# A nanobody against a Sphingobium PqqD family chaperone

The target is an HPr-rel-A system PqqD family peptide chaperone from an unclassified Sphingobium.

Target sequence: MTVPTRYRAAPATDLIVRALDDITLIYHRPSSQTHMVASPVPEILDALRTTPLTAPLPEREGPGVGSERSEPPAHATQTPAQILTTLSTHFDLGDPATARPVIAAHLEEMVALGLIHRA

Starting nanobody, numbered sequentially along the chain like the target: QVQLQESGGGLVQAGGSLRLSCKASGIDFDDYFFTWYRQAPGKERELVALIADDGITKTVDSVKGRFTISRDNVQNTVYLEMNNLKPEDTAVYYCNAFSLITDEDYWGQGTQVTVSS

This is the structural model for those sequences.
Amino acid sequence: MTVPTRYRAAPATDLIVRALDDITLIYHRPSSQTHMVASPVPEILDALRTTPLTAPLPEREGPGVGSERSEPPAHATQTPAQILTTLSTHFDLGDPATARPVIAAHLEEMVALGLIHRA
Amino acid sequence: QVQLQESGGGLVQAGGSLRLSCKASGIDFDDYFFTWYRQAPGKERELVALIADDGITKTVDSVKGRFTISRDNVQNTVYLEMNNLKPEDTAVYYCNAFSLITDEDYWGQGTQVTVSS
């Protein structure tokens, strides 16, 4: 029995994103590399970056607990199933059983590019 | 002063070929991405092809296999080689230069391509 792989977006301050019609350029500041990507990669990245932080508390205990002062906002981790659910609210992805392995393959490609990380 | 000057447009029969050029001045050419866009009458401007500062290219599906973008960093010129032209390729073609890091964006004046059936 295996626990589903979880993913987290790279910090937003690490990336410059520019959409050009059906392609998107993503510059990764730490590596100085630019990637040319198409749907659904930009949408997956968006899903990981816009996931609400209302799940278990990233900022515990009153003011000053944790390090929100100068740090980028934390991103929640997600499984491929959770990402698929989020994408399905914006796109018609067809049969979930068919879409899930496609999304999972894109997630691993994005890890290889440094756009997201395994949690 | 930054200038992008397109040339090479004209009238051509369907199935023919044209090579567009975009000569850039006033920028550090090697640091820029270049694109070709086109705009047909009554339509919105659409991306055709892109070439990155490191030479990697992308073309849109409608022209894949027929159009090739390239750059010559010695001549500070970007090219669009257009083969097997079709009437639907008729448009004004625009050269665009941009830098991801500085968010600079420059456009040429456009060159007309007309493909007769």
């Amino acid at each position: 029995m295996t626990v589903p792989t979880r993913y987290r977006a790279a910090p937003a301050t690490d990336l410059i994103v520019r959409a050009l019609d059906d392609i998107t350029l993503i510059y990764h500041r730490p590596s100085s590399q630019t990637h040319m990507v198409a749907s659904p990669v930009p949408e997956i990245l968006d899903a990981l970056r816009t996931t609400p932080l209302t799940a278990p508390l990233p900022e515990r205990e009153g003011p000053g607990v944790g390090s929100e002062r100068s740090e980028p906002p934390a991103h929640a981790t997600q499984t491929p199933a959770q990402i698929l659910t989020t994408l399905s609210t914006h796109f018609d992805l067809g049969d979930p059983a068919t879409a899930r392995p496609v999304i999972a393959a894109h997630l691993e490609e994005m890890v290889a590019l440094g756009l997201i990380h395994r949690a | 002063q930054v200038q992008l000057q397109e040339s090479g447009g004209g009238l051509v029969q369907a199935g023919g070929s044209l090579r567009l050029s975009c000569k850039a001045s006033g920028i550090d050419f090697d640091d820029y991405f270049f694109t070709w866009y086109r705009q047909a009458p009554g339509k919105e401007r659409e991306l055709v092809a892109l070439i990155a500062d490191d030479g990697i290219t992308k073309t849109v599906d409608s022209v894949k296999g027929r159009f090739t973008i390239s750059r010559d960093n010695v001549q500070n010129t970007v090219y669009l080689e257009m083969n097997n032209l079709k009437p639907e390729d008729t448009a004004v073609y625009y050269c665009n230069a941009f830098s991801l890091i500085t968010d600079e964006d420059y456009w040429g004046q456009g060159t007309q391509v007309t493909v007769s059936s």

All structures, and every gain, loss or tie described here, are computed rather than measured.

## The surface around target L25 and R18

The first variant puts F33L, K58N and F98Y into the nanobody, and predicted affinity falls sharply. In the starting design, F33 of CDR1 lies against target L25 and T34, K58 of CDR2 against target I23, and F98 of CDR3 against target R18, L20 and L25. The variant cannot be placed reliably, so its contacts are unknown. Disturbing this largely nonpolar surface is a plausible cause, and the starting design remains the incumbent.

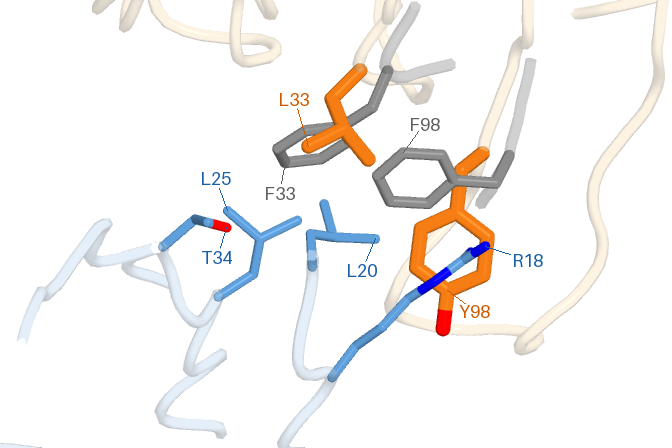
F98Y and F33L near target R18, L20, L25 and T34, with old side chains in gray, new ones in orange and target residues in blue. Each close-up shows one of several predicted models, with close polar atoms joined by dashes; the text goes by what most predictions agree on, which may be fewer bonds.

With I56V, I101N and D105Q, the design ranks worse. In the incumbent, I56 meets target M36, I101 meets target Y27, and D105 forms a salt bridge with target R18. The substitutions trim nonpolar surface and remove the charge needed for that bridge, but without a dependable model of the complex the cost cannot be apportioned.

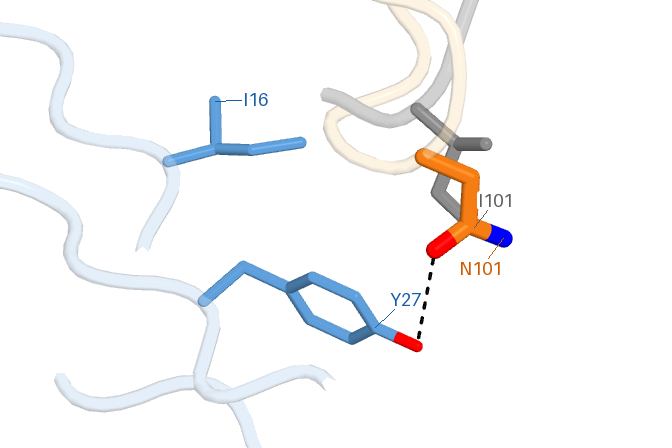
I101N beside target I16 and Y27.

Pairing F98W with D105E weakens the modelled interaction. Tryptophan needs more room than the phenylalanine resting on target R18, L20 and L25, while glutamate keeps the charge of D105 on a longer arm. Either could upset the fit around the arginine, though the variant's position is too uncertain to show this.

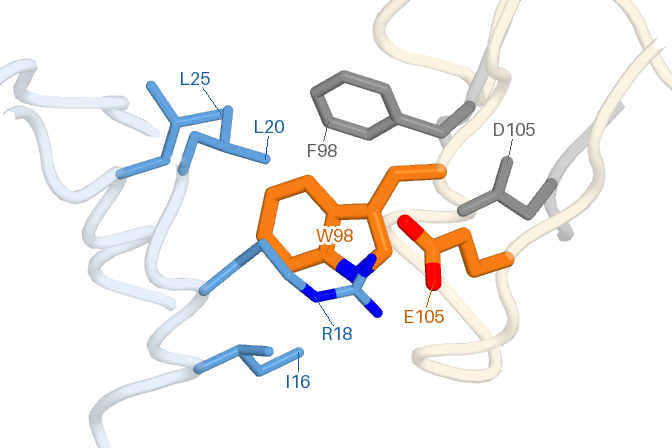
F98W and D105E with target I16, R18, L20 and L25.

The combination L50I, L100Y and I101L is expected to be a weaker binder. It reshapes L50, which sits on target L25 and M36, L100, which sits on target R18 and L25, and the contact with target Y27. No clear binding arrangement emerges. Even exchanging leucine and isoleucine moves a branch point, so shape may matter as well as hydrophobicity.

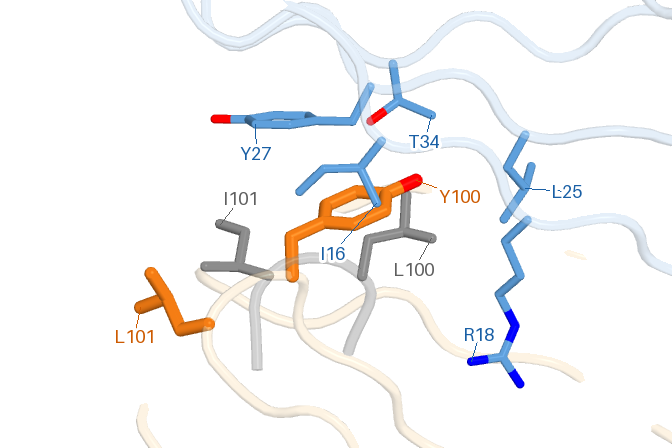
L100Y and I101L with target I16, R18, L25, Y27 and T34.

## Target M36, Y27 and T34

I56M and L100F together leave predicted affinity essentially unchanged. Methionine keeps the contact with target M36. The phenylalanine ring retains target R18 and L25 and spreads onto I16, Y27 and T34. This wider footprint brings no net advantage, and neither substitution is kept.

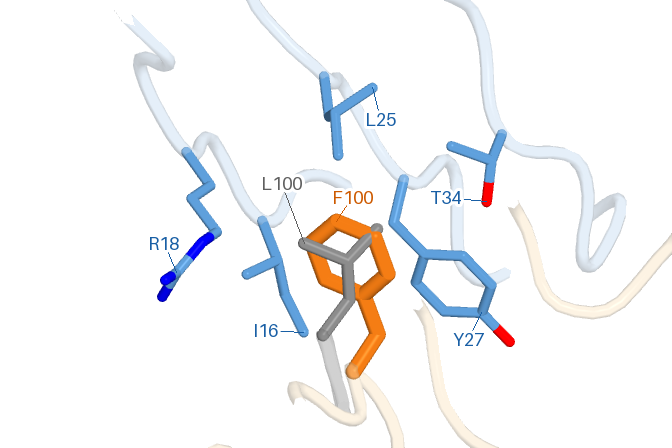
L100F among target I16, R18, L25, Y27 and T34.

The next variant carries I56N, I101E and D103Y, and predicted affinity falls. Polar groups replace the isoleucines facing target M36 and Y27, and a bulky ring replaces D103, which only grazes target R18. Losing nonpolar cover or an acid near the arginine could each be costly, but the model gives no trustworthy contacts to distinguish them.

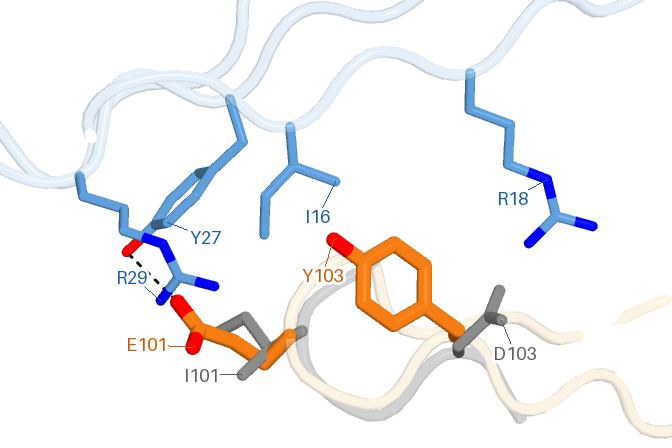
D103Y and I101E near target I16, R18, Y27 and R29.

A52L, F98L and I101E rank about level with the incumbent. In CDR2, leucine turns the marginal contact of A52 with target M36 into a real one. L98 keeps target R18 but gives up L20 and L25. Glutamate still lies against target Y27, now joined by the binder's L100, which suggests that position 101 can accommodate a charge. Gains and losses may cancel, and the starting design stays.

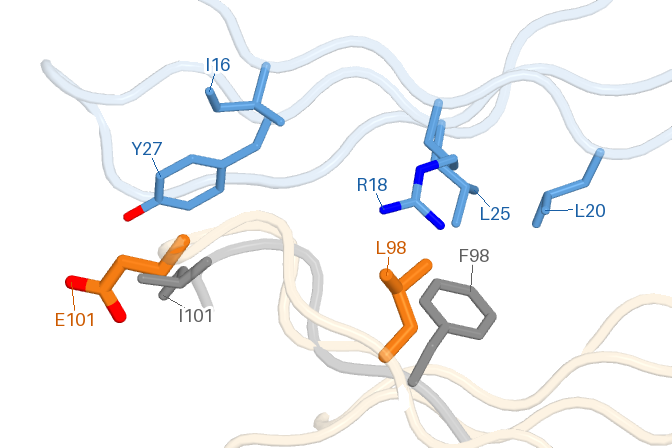
F98L and I101E with target I16, R18, L20, L25 and Y27.

With F33H and I56A, the modelled interaction gets stronger. Histidine preserves the contacts with target L25 and T34, offering a smaller, more polar ring beside the threonine hydroxyl. Alanine all but lets go of target M36, yet the binder's L50 gains target L20 and its L100 gains target Y27. The smaller side chains may let the surfaces settle together, although neither is tested alone. This variant becomes the incumbent.

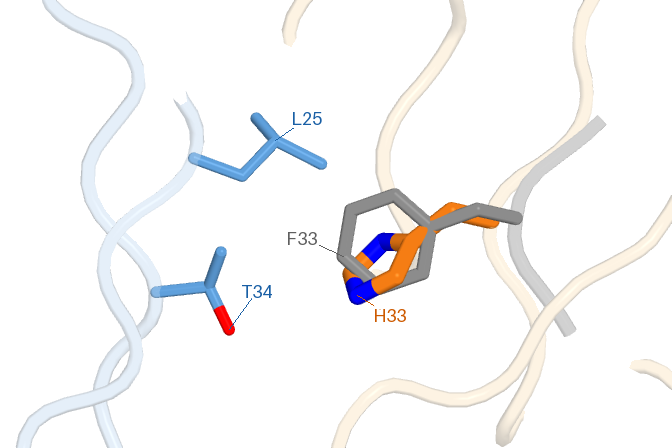
F33H beside target L25 and T34.

## The CDR3 hydrophobic contacts and their CDR2 neighbours

Adding T57Y, F98D and L100V makes the design rank far worse. The incumbent's T57 merely brushes target M36, but F98 and L100 together cover target R18, L20, L25 and Y27. The variant finds no convincing placement. A likely difficulty is that aspartate puts a charge beside the target's leucines while valine shortens the neighbouring nonpolar reach.

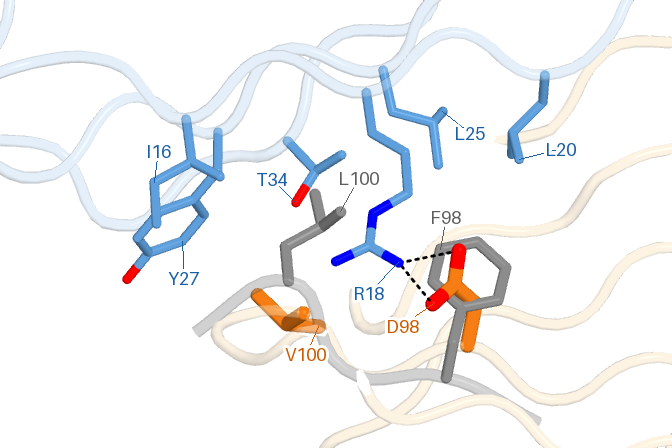
L100V and F98D with target I16, R18, L20, L25, Y27 and T34.

Predicted affinity also falls with T57M, F98L and L100M. M57 remains peripheral to target M36. M100 adds target I16 to the leucine's contacts, and the binder's H33 gains a hydrogen bond to target T34. However, L98 holds only target R18, and L50 loses target L20. Thinner cover of the target's leucines may outweigh the additions.

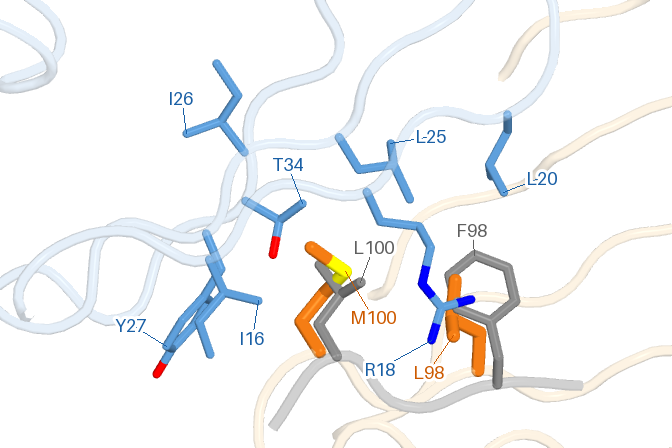
L100M and F98L with target I16, R18, L20, L25, Y27 and T34.

L50Q, L100I and I101V give what is expected to be a much weaker binder. Glutamine brings a polar amide to the site where L50 contacts target L20, L25 and M36, and the other substitutions alter the side chains over target R18 and Y27. Burying an unpartnered amide would be unfavorable, but this is conjecture because the complex is poorly defined.

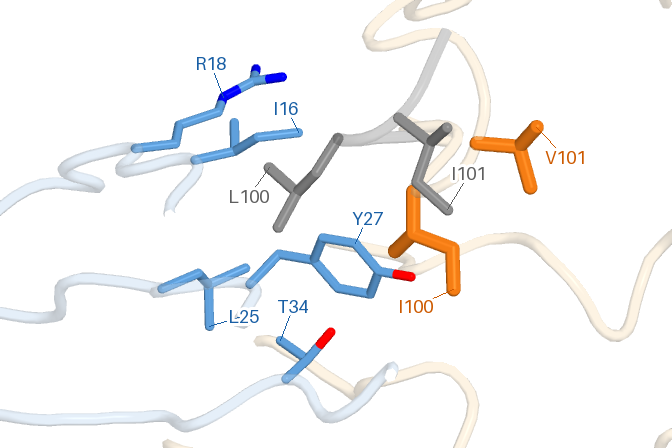
L100I and I101V, laid onto the incumbent's pose, with target I16, R18, L25, Y27 and T34.

## The strand contacts and the charges around them

The following variant combines A52L, I101R and D105E, and predicted affinity rises. Where alanine hardly reached target M36, L52 now contacts target L25, T34 and M36. The binder's H33 leaves target L25 and hydrogen-bonds to T34, while F98 loses target L20. R101 maintains the contact with target Y27, as arginine's long, flat-tipped side chain can against a ring. E105 has no lasting partner, and the salt bridge to target R18 comes from D103 instead.

The leucine is an attractive explanation, although it brought no net gain in the earlier combination that retained F33 and I56. All three substitutions pass into the new incumbent.

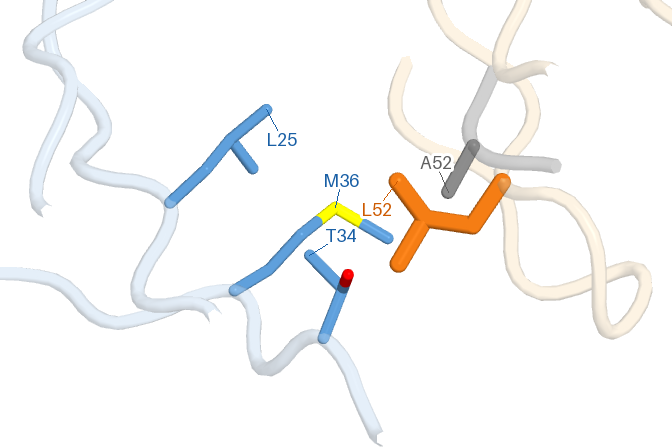
A52L beside target L25, T34 and M36.

D28I, D30S and F98L leave the modelled interaction about as strong as before. The two CDR1 positions make no persistent contact with the target in either form. L98 trades target L25 for R18 and L20, the binder's L50 loses target L20 and L25, and E105 takes over the salt bridge from D103. The contacts rearrange without evident benefit, so the incumbent stands.

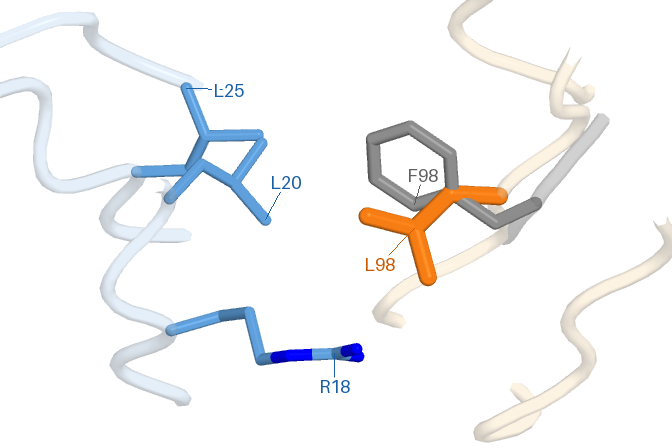
F98L with target R18, L20 and L25.

With L52Y, K58M and D103Y, predicted affinity falls steeply. Tyrosine may be too large for the space that L52 fills against target L25, T34 and M36. Methionine removes the charge of K58, which lies along target I23 and M36, and Y103 cannot form the salt bridge with target R18. The model settles on no reliable arrangement, leaving these possibilities unresolved.

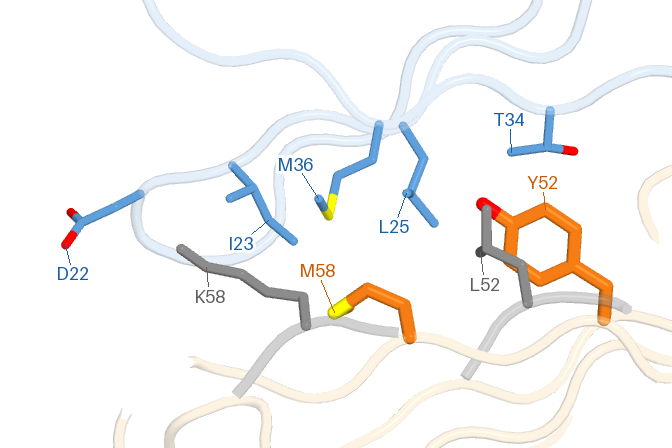
L52Y and K58M near target D22, I23, L25, T34 and M36.

T57Y, L100Y and D103W rank far below the incumbent. Y57 gains nothing at target M36. Y100 keeps target Y27 but moves from R18 and L25 toward I16 and T34, and W103 exchanges the salt bridge for contact with target I16. The binder's L52 and F98 also lose target L25, and L50 loses target L20. The large rings appear to buy peripheral contact at the expense of the centre.

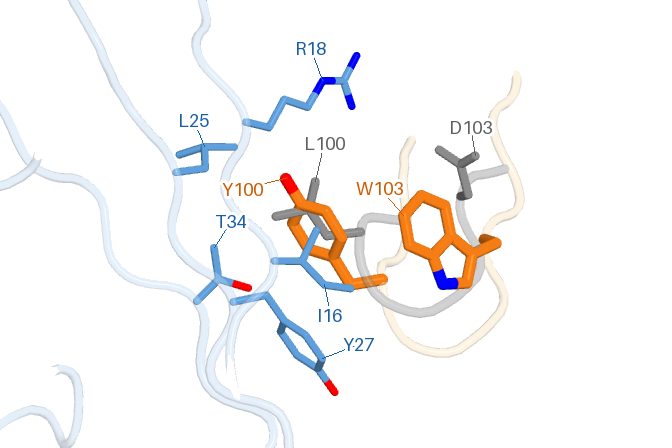
L100Y and D103W with target I16, R18, L25, Y27 and T34.

Restoring two starting residues through L52A and A56I makes the modelled interaction much weaker. I56 regains target M36, but A52 loses target L25 and T34 and scarcely reaches M36. Nonpolar contacts appear between H33 and target L25, L50 and target I23, and F98 and target L20, while the H33 hydrogen bond and the D103 salt bridge disappear. With the other retained substitutions held constant, this supports leucine at 52 and alanine at 56 as a pair, without separating their contributions.

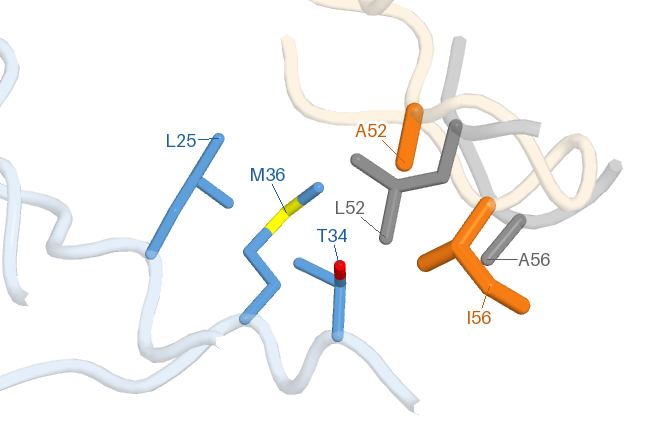
L52A and A56I beside target L25, T34 and M36.

## The interface as a whole

The best design carries F33H, A52L, I56A, I101R and D105E. It ranks far better than the start, and its predicted interface is of moderate confidence.

Final sequence: QVQLQESGGGLVQAGGSLRLSCKASGIDFDDYHFTWYRQAPGKERELVALILDDGATKTVDSVKGRFTISRDNVQNTVYLEMNNLKPEDTAVYYCNAFSLRTDEEYWGQGTQVTVSS

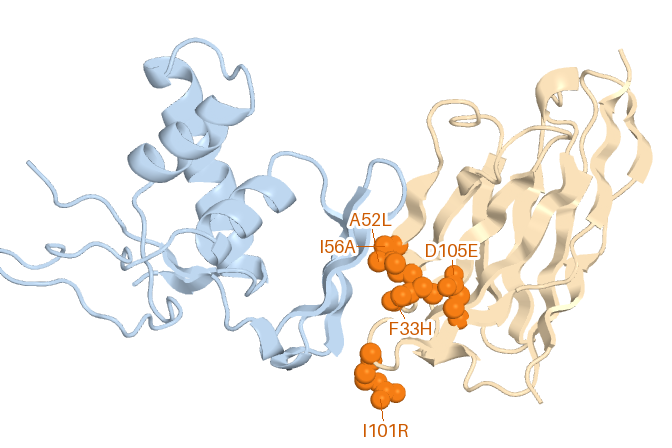
The final complex, with the target in pale blue, the binder in pale orange and side chains that differ from the start as orange spheres.

The predictions favor nonpolar side chains gathered around target L25. The binder's L50, L52, F98 and L100 all meet it, with the first two extending to target M36 and L100 to target R18 and Y27. Leucine at 52 is favored alongside a small residue at 56, and position 98 can take leucine in some combinations. At the edge, framework L47 lies against target L20 and D21, and K58 against target I23 and M36.

Around this centre, the models favor a hydrogen-bonding ring at 33 for target T34, an acid at 103 or 105 within reach of target R18, and a side chain at 101, which may be charged, long enough to lie against target Y27. They argue against polar replacements at 50 and 98, tyrosine at 52 or 100, and aromatic rings at 103, although each was tested only with other substitutions. Extra reach toward target I16 brings no predicted gain in these variants, and it is best avoided when it costs the hold on target L25 and R18.